Biochemist: The target is an AP endonuclease from Sphaerochaeta, possibly a single domain of it: MVPFSANIEMLNDQEPFLERIGKAKCSGFDAIEFWSWENKDLVAIRELCEEFGLFVSSISGDGSDYSLCDDTQLKGYVDYARASFEAAKQVGSSIVVIHSNALSDGKVVDSYSDIPITRLYMNMVKTLLALAPYAEKAGITCVLEPLNRYIDHQGNLLHTLYDAAQVVEVVGSPNIALLYDLYHMQIESGNLCGNYDRFAAHVRHIHVADYPGRHEPGTGEIQYDQVASHILKQGYSGVFAFELSPSRTYEAAVRSIMNLRNTLL

The starting binder is a nanobody: EVQLVESGGGLVQAGGSLRLFCAASGFTVEDSDMAWLRQAPGKRREWVALIFDNDFTTYAKSVKDRFTISRDNAKNTVSLQMNSLKPEDTAIYFCAKISGFLTLSFDSWGQGTQVTVSS

The two are predicted to dock like this:
């Protein structure tokens, strides 16, 4: 049975943060995940996850201060990511999520429109080559997430799984891998099953939301019963993390999520 | 004018070693990202080793731990040390300046140097 993770920054964001953990357990999730570790009580999170038998499937590896694609920020980025590795170990996550550009409240801090795109890509490779030995030593996998530029992250550099896979391939570390966000990649490219097949060797984390609206499966155009089943049949062994806002109530969204689980092999 | 001239190829037995050299003119190797590529008979040209302007290196999986890329900034050259050579390493080897990332775009390369590994 594939583990289902609740992204508790979005799924039930109306409740106090620590209360969301127990609610995720009662809802049938196997894991939780969240974004920034800096504003969280990591000791309390770890204790609650141990109490409920949940694991933390991912946390953010970068933030608003440093962009992966800016080589003038290489040292700062690596130092911050290493702190994120320590936070991940404290809560029991083996995965951190990273992006091409620094984000503040989901918005791109700097688009670097005055720098050639080819240079920005090489800067990501250089910074990841510096970071990779630390990720390997820490036992943490950095999952690089391409983001959509049209709805959520205008100005973001890395926006296709193809380009992200090229970065990961050149870096050549087992601890630098991909996050496949099906919502973002539906917006940017579609072809969700075909792109999984092409890049499966690098995919270690999957985010699930429907388009349009970024709500639970069944509210949009993605045939999740087909897409998720295909990904599992191709040998995916990670989690499905539900990074979405309920279209109506939390309970209705969980019902749709768990109905999807019942259709998977 | 940008020029790259490869040398050091030849015939070697499997398990042997060779060192390739690339002499660059018209630009500074120290300030550039550089690559060695190879093209085996009937195959597409593929990169095998990269060296960046900050001296970080990375290698194709097929040559990792056997090949070492380096540069000599005083001589404006790039080298490829190839150890534990296999017949599958038989190819024309090219030195190139990296110009872009989408599919590792390259500005220019030389005429290449032949490496032949006999069994």
């Amino acid at each position: 049975m594939v583990p289902f993770s609740a992204n508790i920054e979005m799924l039930n964001d109306q409740e106090p943060f620590l209360e969301r953990i127990g609610k995720a357990k009662c809802s049938g999730f196997d894991a939780i995940e969240f974004w920034s570790w800096e504003n969280k009580d990591l000791v309390a999170i770890r204790e609650l996850c141990e109490e409920f038998g949940l694991f933390v499937s991912s946390i953010s590896g970068d933030g608003s201060d440093y962009s992966l694609c800016d080589d003038t920020q290489l040292k700062g980025y690596v130092d911050y990511a290493r702190a994120s590795f320590e936070a991940a170990k404290q809560v029991g996550s083996s995965i951190v999520v990273i992006h091409s550009n620094a984000l503040s409240d989901g918005k791109v801090v700097d688009s670097y429109s005055d720098i050639p795109i080819t240079r920005l890509y090489m800067n990501m490779v250089k910074t990841l080559l510096a970071l990779a030995p630390y990720a390997e030593k820490a036992g943490i996998t950095c999952v690089l997430e391409p983001l959509n530029r049209y709805i959520d992250h205008q100005g973001n550099l890395l926006h296709t799984l193809y380009d992200a896979a090229q970065v990961v391939e050149v870096v050549g570390s087992p601890n630098i891998a991909l996050l496949y966000d099906l919502y973002h990649m539906q917006i940017e490219s579609g072809n969700l099953c075909g792109n999984y097949d092409r890049f499966a060797a690098h995919v270690r984390h999957i985010h699930v939301a429907d388009y349009p609206g970024r709500h639970e499966p069944g509210t949009g155009e993605i045939q999740y019963d087909q897409v998720a089943s295909h990904i599992l049949k191709q040998g995916y062994s990670g989690v499905f993390a539900f990074e979405l806002s309920p279209s109506r109530t939390y309970e209705a969204a969980v019902r749709s999520i768990m109905n999807l689980r019942n259709t998977l092999l | 004018e940008v020029q790259l001239v490869e040398s050091g190829g030849g015939l070697v037995q499997a398990g042997g070693s060779l060192r390739l050299f690339c002499a660059a003119s018209g630009f500074t190797v120290e300030d550039s990202d550089m690559a060695w590529l190879r093209q085996a008979p009937g195959k597409r040209r593929e990169w095998v080793a990269l060296i960046f302007d900050n001296d970080f290196t990375t290698y194709a999986k097929s040559v990792k731990d056997r090949f070492t890329i380096s540069r000599d900034n005083a001589k404006n050259t790039v080298s490829l040390q190839m150890n534990s050579l296999k017949p599958e390493d038989t190819a024309i080897y090219f030195c190139a300046k990296i110009s872009g990332f989408l599919t590792l775009s390259f500005d220019s390369w030389g005429q290449g140097t032949q490496v032949t590994v006999s069994s």

Where do they meet?

Structural biologist: On a mostly helical surface, around target residues Thr118 to Ala130 and Gln166 to Val170. Numbering is sequential along each chain, not an antibody scheme. Every structure here is modelled, and every binding outcome is computed rather than measured.

Biochemist: Would you expect leucine in place of the binder's Phe56 to destabilise the complex?

Structural biologist: No, the complex is predicted to be stabilised, and Leu56 enters the parent sequence, the best design so far. Both side chains rest on target Leu129 and Ala130 from CDR2. The unchanged partners leave the gain unexplained, though the smaller leucine may fit more comfortably.

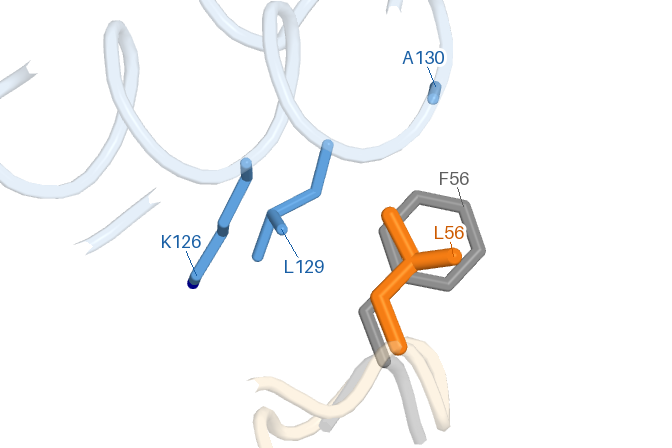
Leucine in place of Phe56, with the old side chain gray, the new one orange, and target Lys126, Leu129 and Ala130 blue. Each close-up shows one of several predicted models, with close polar atoms joined by dashes; a bond that most other predictions lack is treated as absent in the text.

Biochemist: Is isoleucine in place of Thr57, with tyrosine in place of Phe101, an improvement or a regression?

Structural biologist: A large predicted regression. In the parent, Thr57 in CDR2 only grazes target Leu129, while Phe101 in CDR3 nestles among target Tyr121, Met122, Val125, Gln166, Val167 and Val170. A hydroxyl may be unwelcome in that largely nonpolar patch, but the candidate cannot be placed reliably, and neither mutation is isolated.

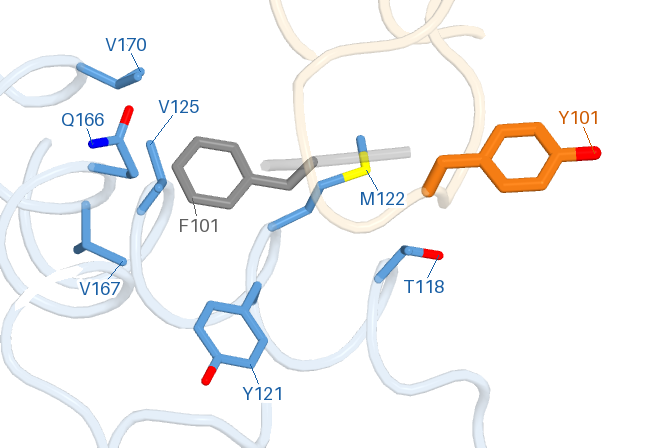
Tyrosine in place of Phe101, overlaid on the parent's pose, with target residues including Tyr121, Met122, Val125 and Val170.

Biochemist: Does tyrosine in place of Leu56 weaken or strengthen the association?

Structural biologist: It weakens it greatly in the prediction, leaving no dependable binding orientation. Leucine now outranks two aromatic residues here, suggesting that target Leu129 and Ala130 prefer a compact aliphatic partner.

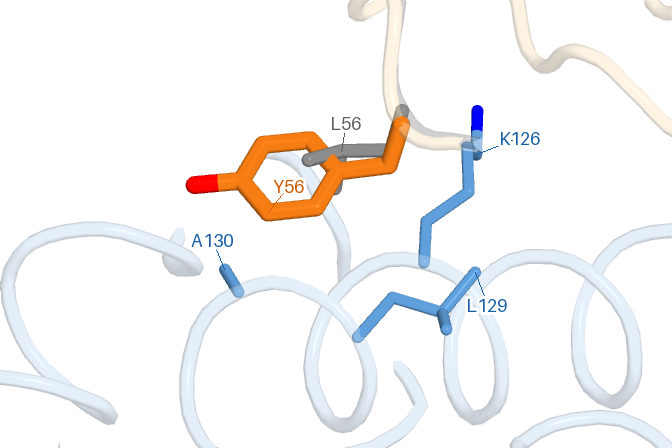
Tyrosine in place of Leu56, beside target Lys126, Leu129 and Ala130.

Biochemist: Briefly, what is the expected effect of asparagine in place of Asp33?

Structural biologist: Essentially no effect is expected, so the parent stays. This CDR1 residue keeps its contact with target Met122, but the neutral amide loses the salt bridge to target Lys126. That charge pair seems dispensable.

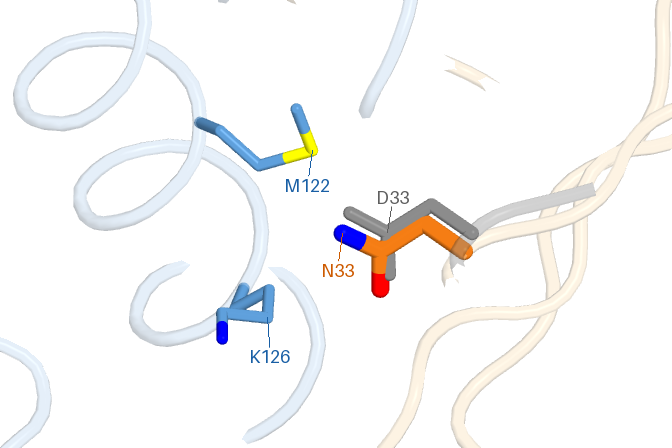
Asparagine in place of Asp33, beside target Met122 and Lys126.

Biochemist: Give me the expected outcome for isoleucine in place of Thr58.

Structural biologist: Predicted binding is severely impaired. Thr58 in CDR2 lies against target Leu129 and Val170 and hydrogen-bonds to the latter's backbone. Isoleucine is bulkier and lacks the hydroxyl. Either could matter, but the candidate's placement is too uncertain to tell.

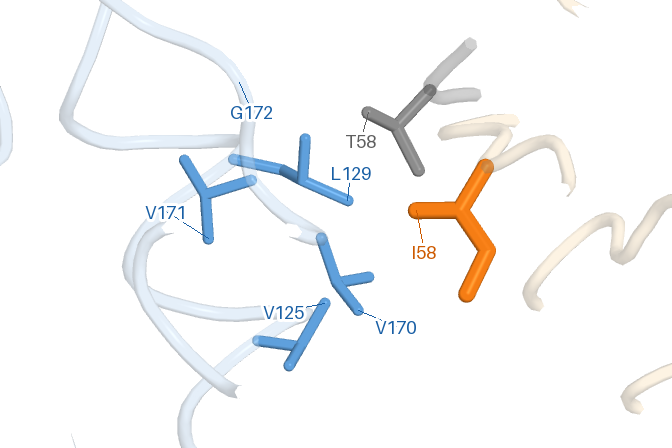
Isoleucine in place of Thr58, with target residues including Leu129, Val170 and Val171.

Biochemist: Does valine in place of Leu102 push affinity up or down?

Structural biologist: Neither, by the prediction, so Leu102 remains. In CDR3, valine preserves leucine's contact with target Tyr121 and also meets target Asp163, a charged residue that probably offers a nonpolar side chain little.

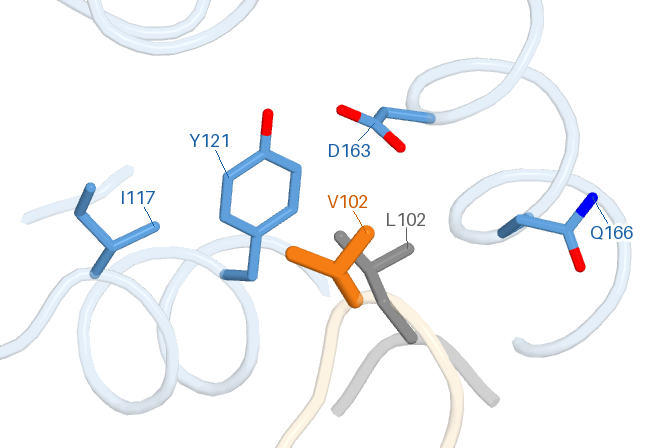
Valine in place of Leu102, near target Ile117, Tyr121, Asp163 and Gln166.

Biochemist: Would valine in place of Phe52 destabilise the complex?

Structural biologist: Yes, strong destabilisation is predicted, and no trustworthy arrangement emerges. The parent's CDR2 ring spans target Met122, Val125, Lys126 and Leu129, along one face of a helix. Valine is probably too short to cover that surface.

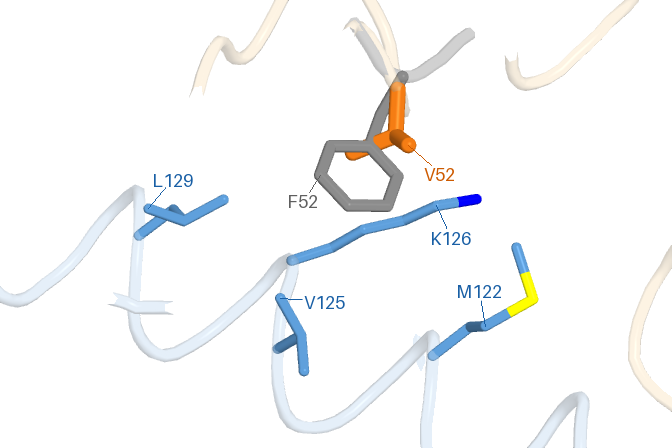
Valine in place of Phe52, overlaid on the parent's pose, with target Met122, Val125, Lys126 and Leu129.

Biochemist: Is lysine in place of Leu102 an improvement or a regression?

Structural biologist: Neither; it is predicted to perform on par, and is not kept. Lysine still leans on target Tyr121 and adds a salt bridge to target Asp163. The cost of stripping water from the charges may offset their attraction.

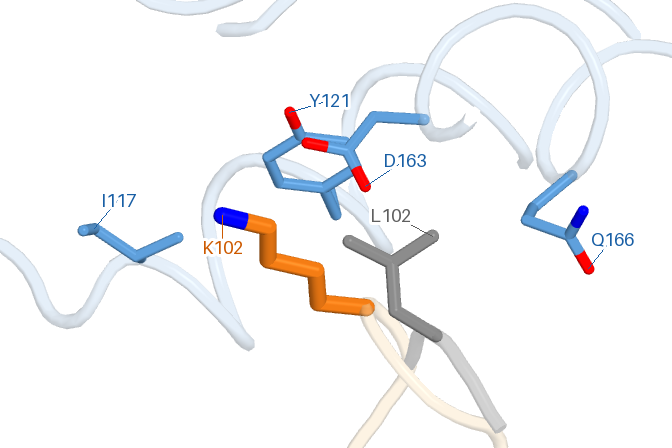
Lysine in place of Leu102, near target Ile117, Tyr121, Asp163 and Gln166.

Biochemist: Does aspartate in place of Asn54 weaken or strengthen the association?

Structural biologist: It is predicted to weaken it sharply. Either residue at this CDR2 position only brushes target Leu74 and Lys126. That lysine gains a contact with binder Leu56 and loses its salt bridge to binder Asp33. Since the Asn33 candidate loses the same bridge harmlessly, the contacts do not explain so large a drop.

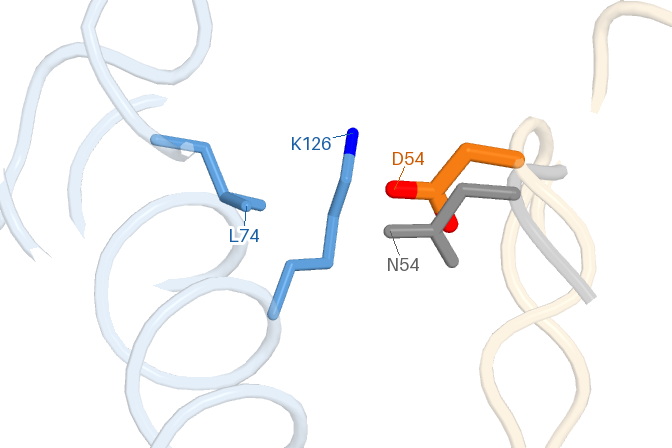
Aspartate in place of Asn54, near target Leu74 and Lys126.

Biochemist: What effect do you expect from aspartate in place of Thr103?

Structural biologist: It is expected to enhance binding, and Asp103 joins the parent sequence. Threonine at this CDR3 position has no consistent partner, whereas aspartate hydrogen-bonds to target Tyr162. A carboxylate is a good acceptor, so that bond plausibly accounts for the gain.

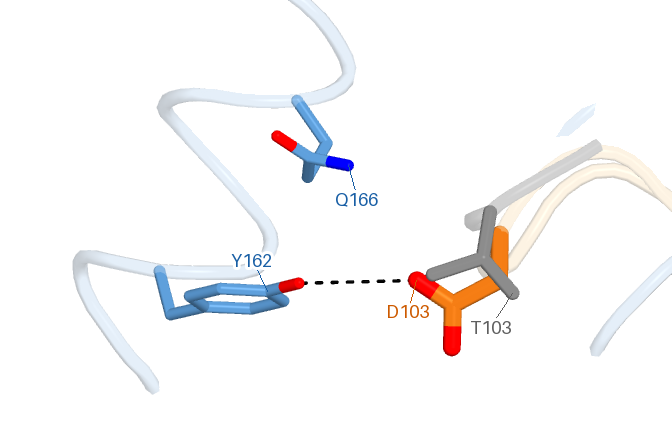
Aspartate in place of Thr103, near target Tyr162 and Gln166.

Biochemist: How does tryptophan in place of Asp33, with threonine in place of Ser99, compare with the parent?

Structural biologist: Predicted binding is improved, and both mutations are carried forward. Trp33 trades the salt bridge with target Lys126 for packing against target Arg119 and Met122, whose long side chains suit a broad ring. In CDR3, residue 99 shifts its glancing contact from target Thr118 to Arg119.

Elsewhere, binder Leu50 meets target Met122, while target Thr118 gains a contact with binder Leu102 and a backbone-to-backbone hydrogen bond with binder Phe101. The credit belongs to the pair, since neither mutation appears alone.

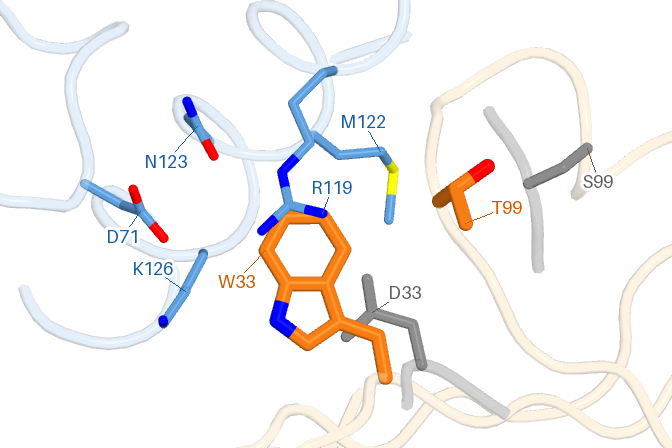
Tryptophan in place of Asp33 and threonine in place of Ser99, with target residues including Arg119, Met122 and Lys126.

Biochemist: Does leucine in place of Thr58, with phenylalanine in place of Leu104, move affinity up or down?

Structural biologist: Far down, in the prediction. Leu58 touches target Val125, Leu129 and Val170, but lacks threonine's hydrogen bonds to the backbone of target Val170 and Val171. In CDR3, Leu104 sits against target Met122 and Val170, whereas Phe104 finds no lasting contact.

Binder Trp47, Leu50 and Phe52 also lose packing. New links from binder Lys61 to target Glu169 and binder Thr99 to target Arg119 apparently cannot compensate. Either mutation could be responsible, though the result echoes the Ile58 candidate.

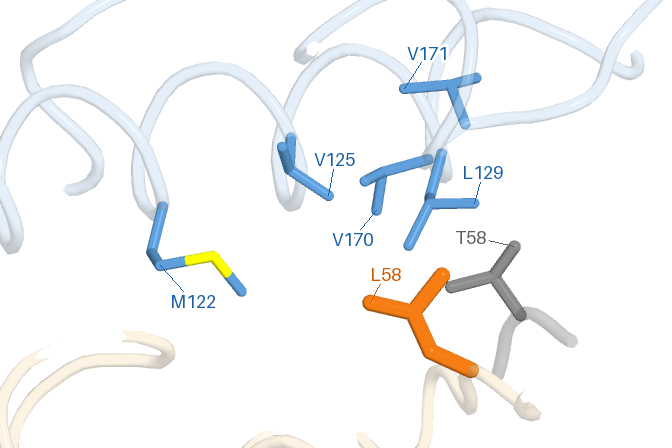
Leucine in place of Thr58, with target residues including Val125, Leu129, Val170 and Val171.

Biochemist: Would aspartate in place of Trp33, with leucine in place of Phe101, destabilise the complex?

Structural biologist: Yes, it is predicted to be less stable. Asp33 only skims target Arg119 and Met122. Leu101 retains much of the hydrophobic patch, but loses target Gln166 and Thr118, including the backbone hydrogen bond. Binder Ile98 replaces Leu50 against target Met122, and binder Leu102 moves from target Thr118 to Tyr121. Two smaller side chains probably cover the site less fully, though their shares cannot be separated.

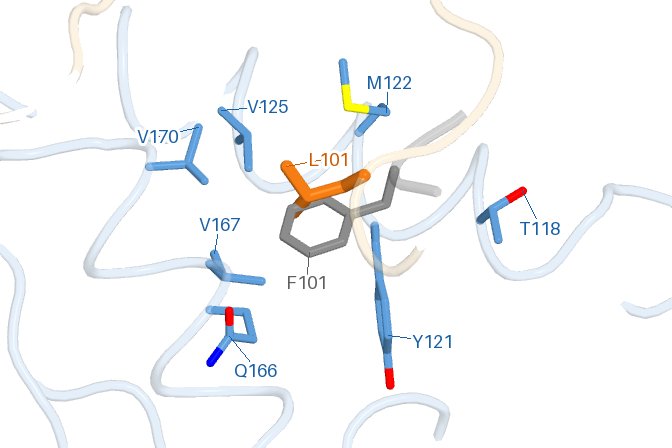
Leucine in place of Phe101, with target residues including Thr118, Tyr121, Met122 and Gln166.

Biochemist: Is threonine in place of Gly100 an improvement or a regression?

Structural biologist: A large regression is predicted. Gly100 in CDR3 lightly touches target Thr118, Arg119 and Met122; threonine grazes only Thr118. Neighbouring binder Phe101 loses its backbone hydrogen bond to target Thr118 and its packing against target Tyr121 and Gln166. Glycine may permit a loop shape that a branched side chain disturbs.

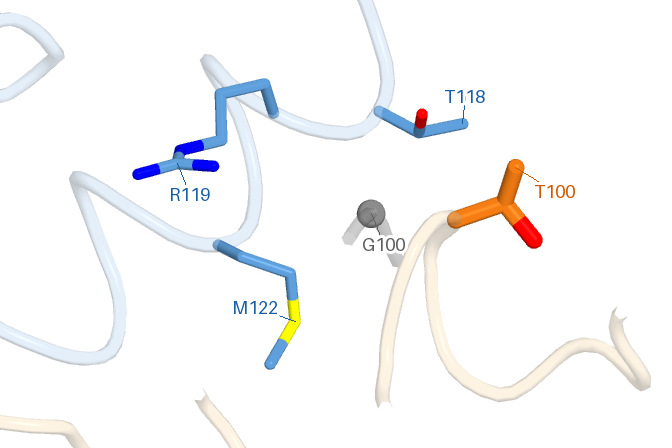
Threonine in place of Gly100, near target Thr118, Arg119 and Met122.

Biochemist: Which candidate ranks highest overall?

Structural biologist: The one carrying Trp33, Leu56, Thr99 and Asp103, predicted to bind far better than the start, with a confidently modelled interface: EVQLVESGGGLVQAGGSLRLFCAASGFTVEDSWMAWLRQAPGKRREWVALIFDNDLTTYAKSVKDRFTISRDNAKNTVSLQMNSLKPEDTAIYFCAKITGFLDLSFDSWGQGTQVTVSS

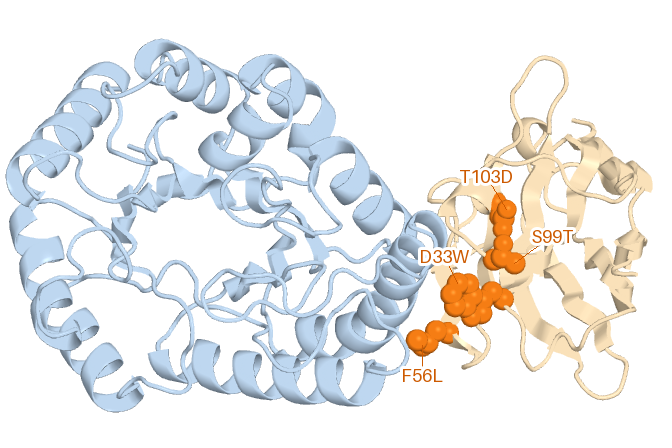
The whole final complex, with the target pale blue, the binder pale orange and side chains that differ from the start as orange spheres.

Biochemist: So what does this target want from a binder?

Structural biologist: The predictions favor broad nonpolar coverage of target Met122, Val125, Leu129 and Val170. On the binder, that means phenylalanine at 52 and probably 101, compact leucine at 56, and support from Trp47, Leu50 and Leu104. They also favor threonine at 58 to bond with the target backbone, glycine at 100, and Trp33 together with Thr99. Aspartate is preferred at 103, although its bond to target Tyr162 is not among the final model's main contacts.

Binder position 102 tolerates leucine, valine or lysine, and an extra salt bridge there brings no clear predicted benefit. The predictions argue against aromatics at 56, valine at 52, aspartate at 54, larger nonpolar residues at 58 and threonine at 100.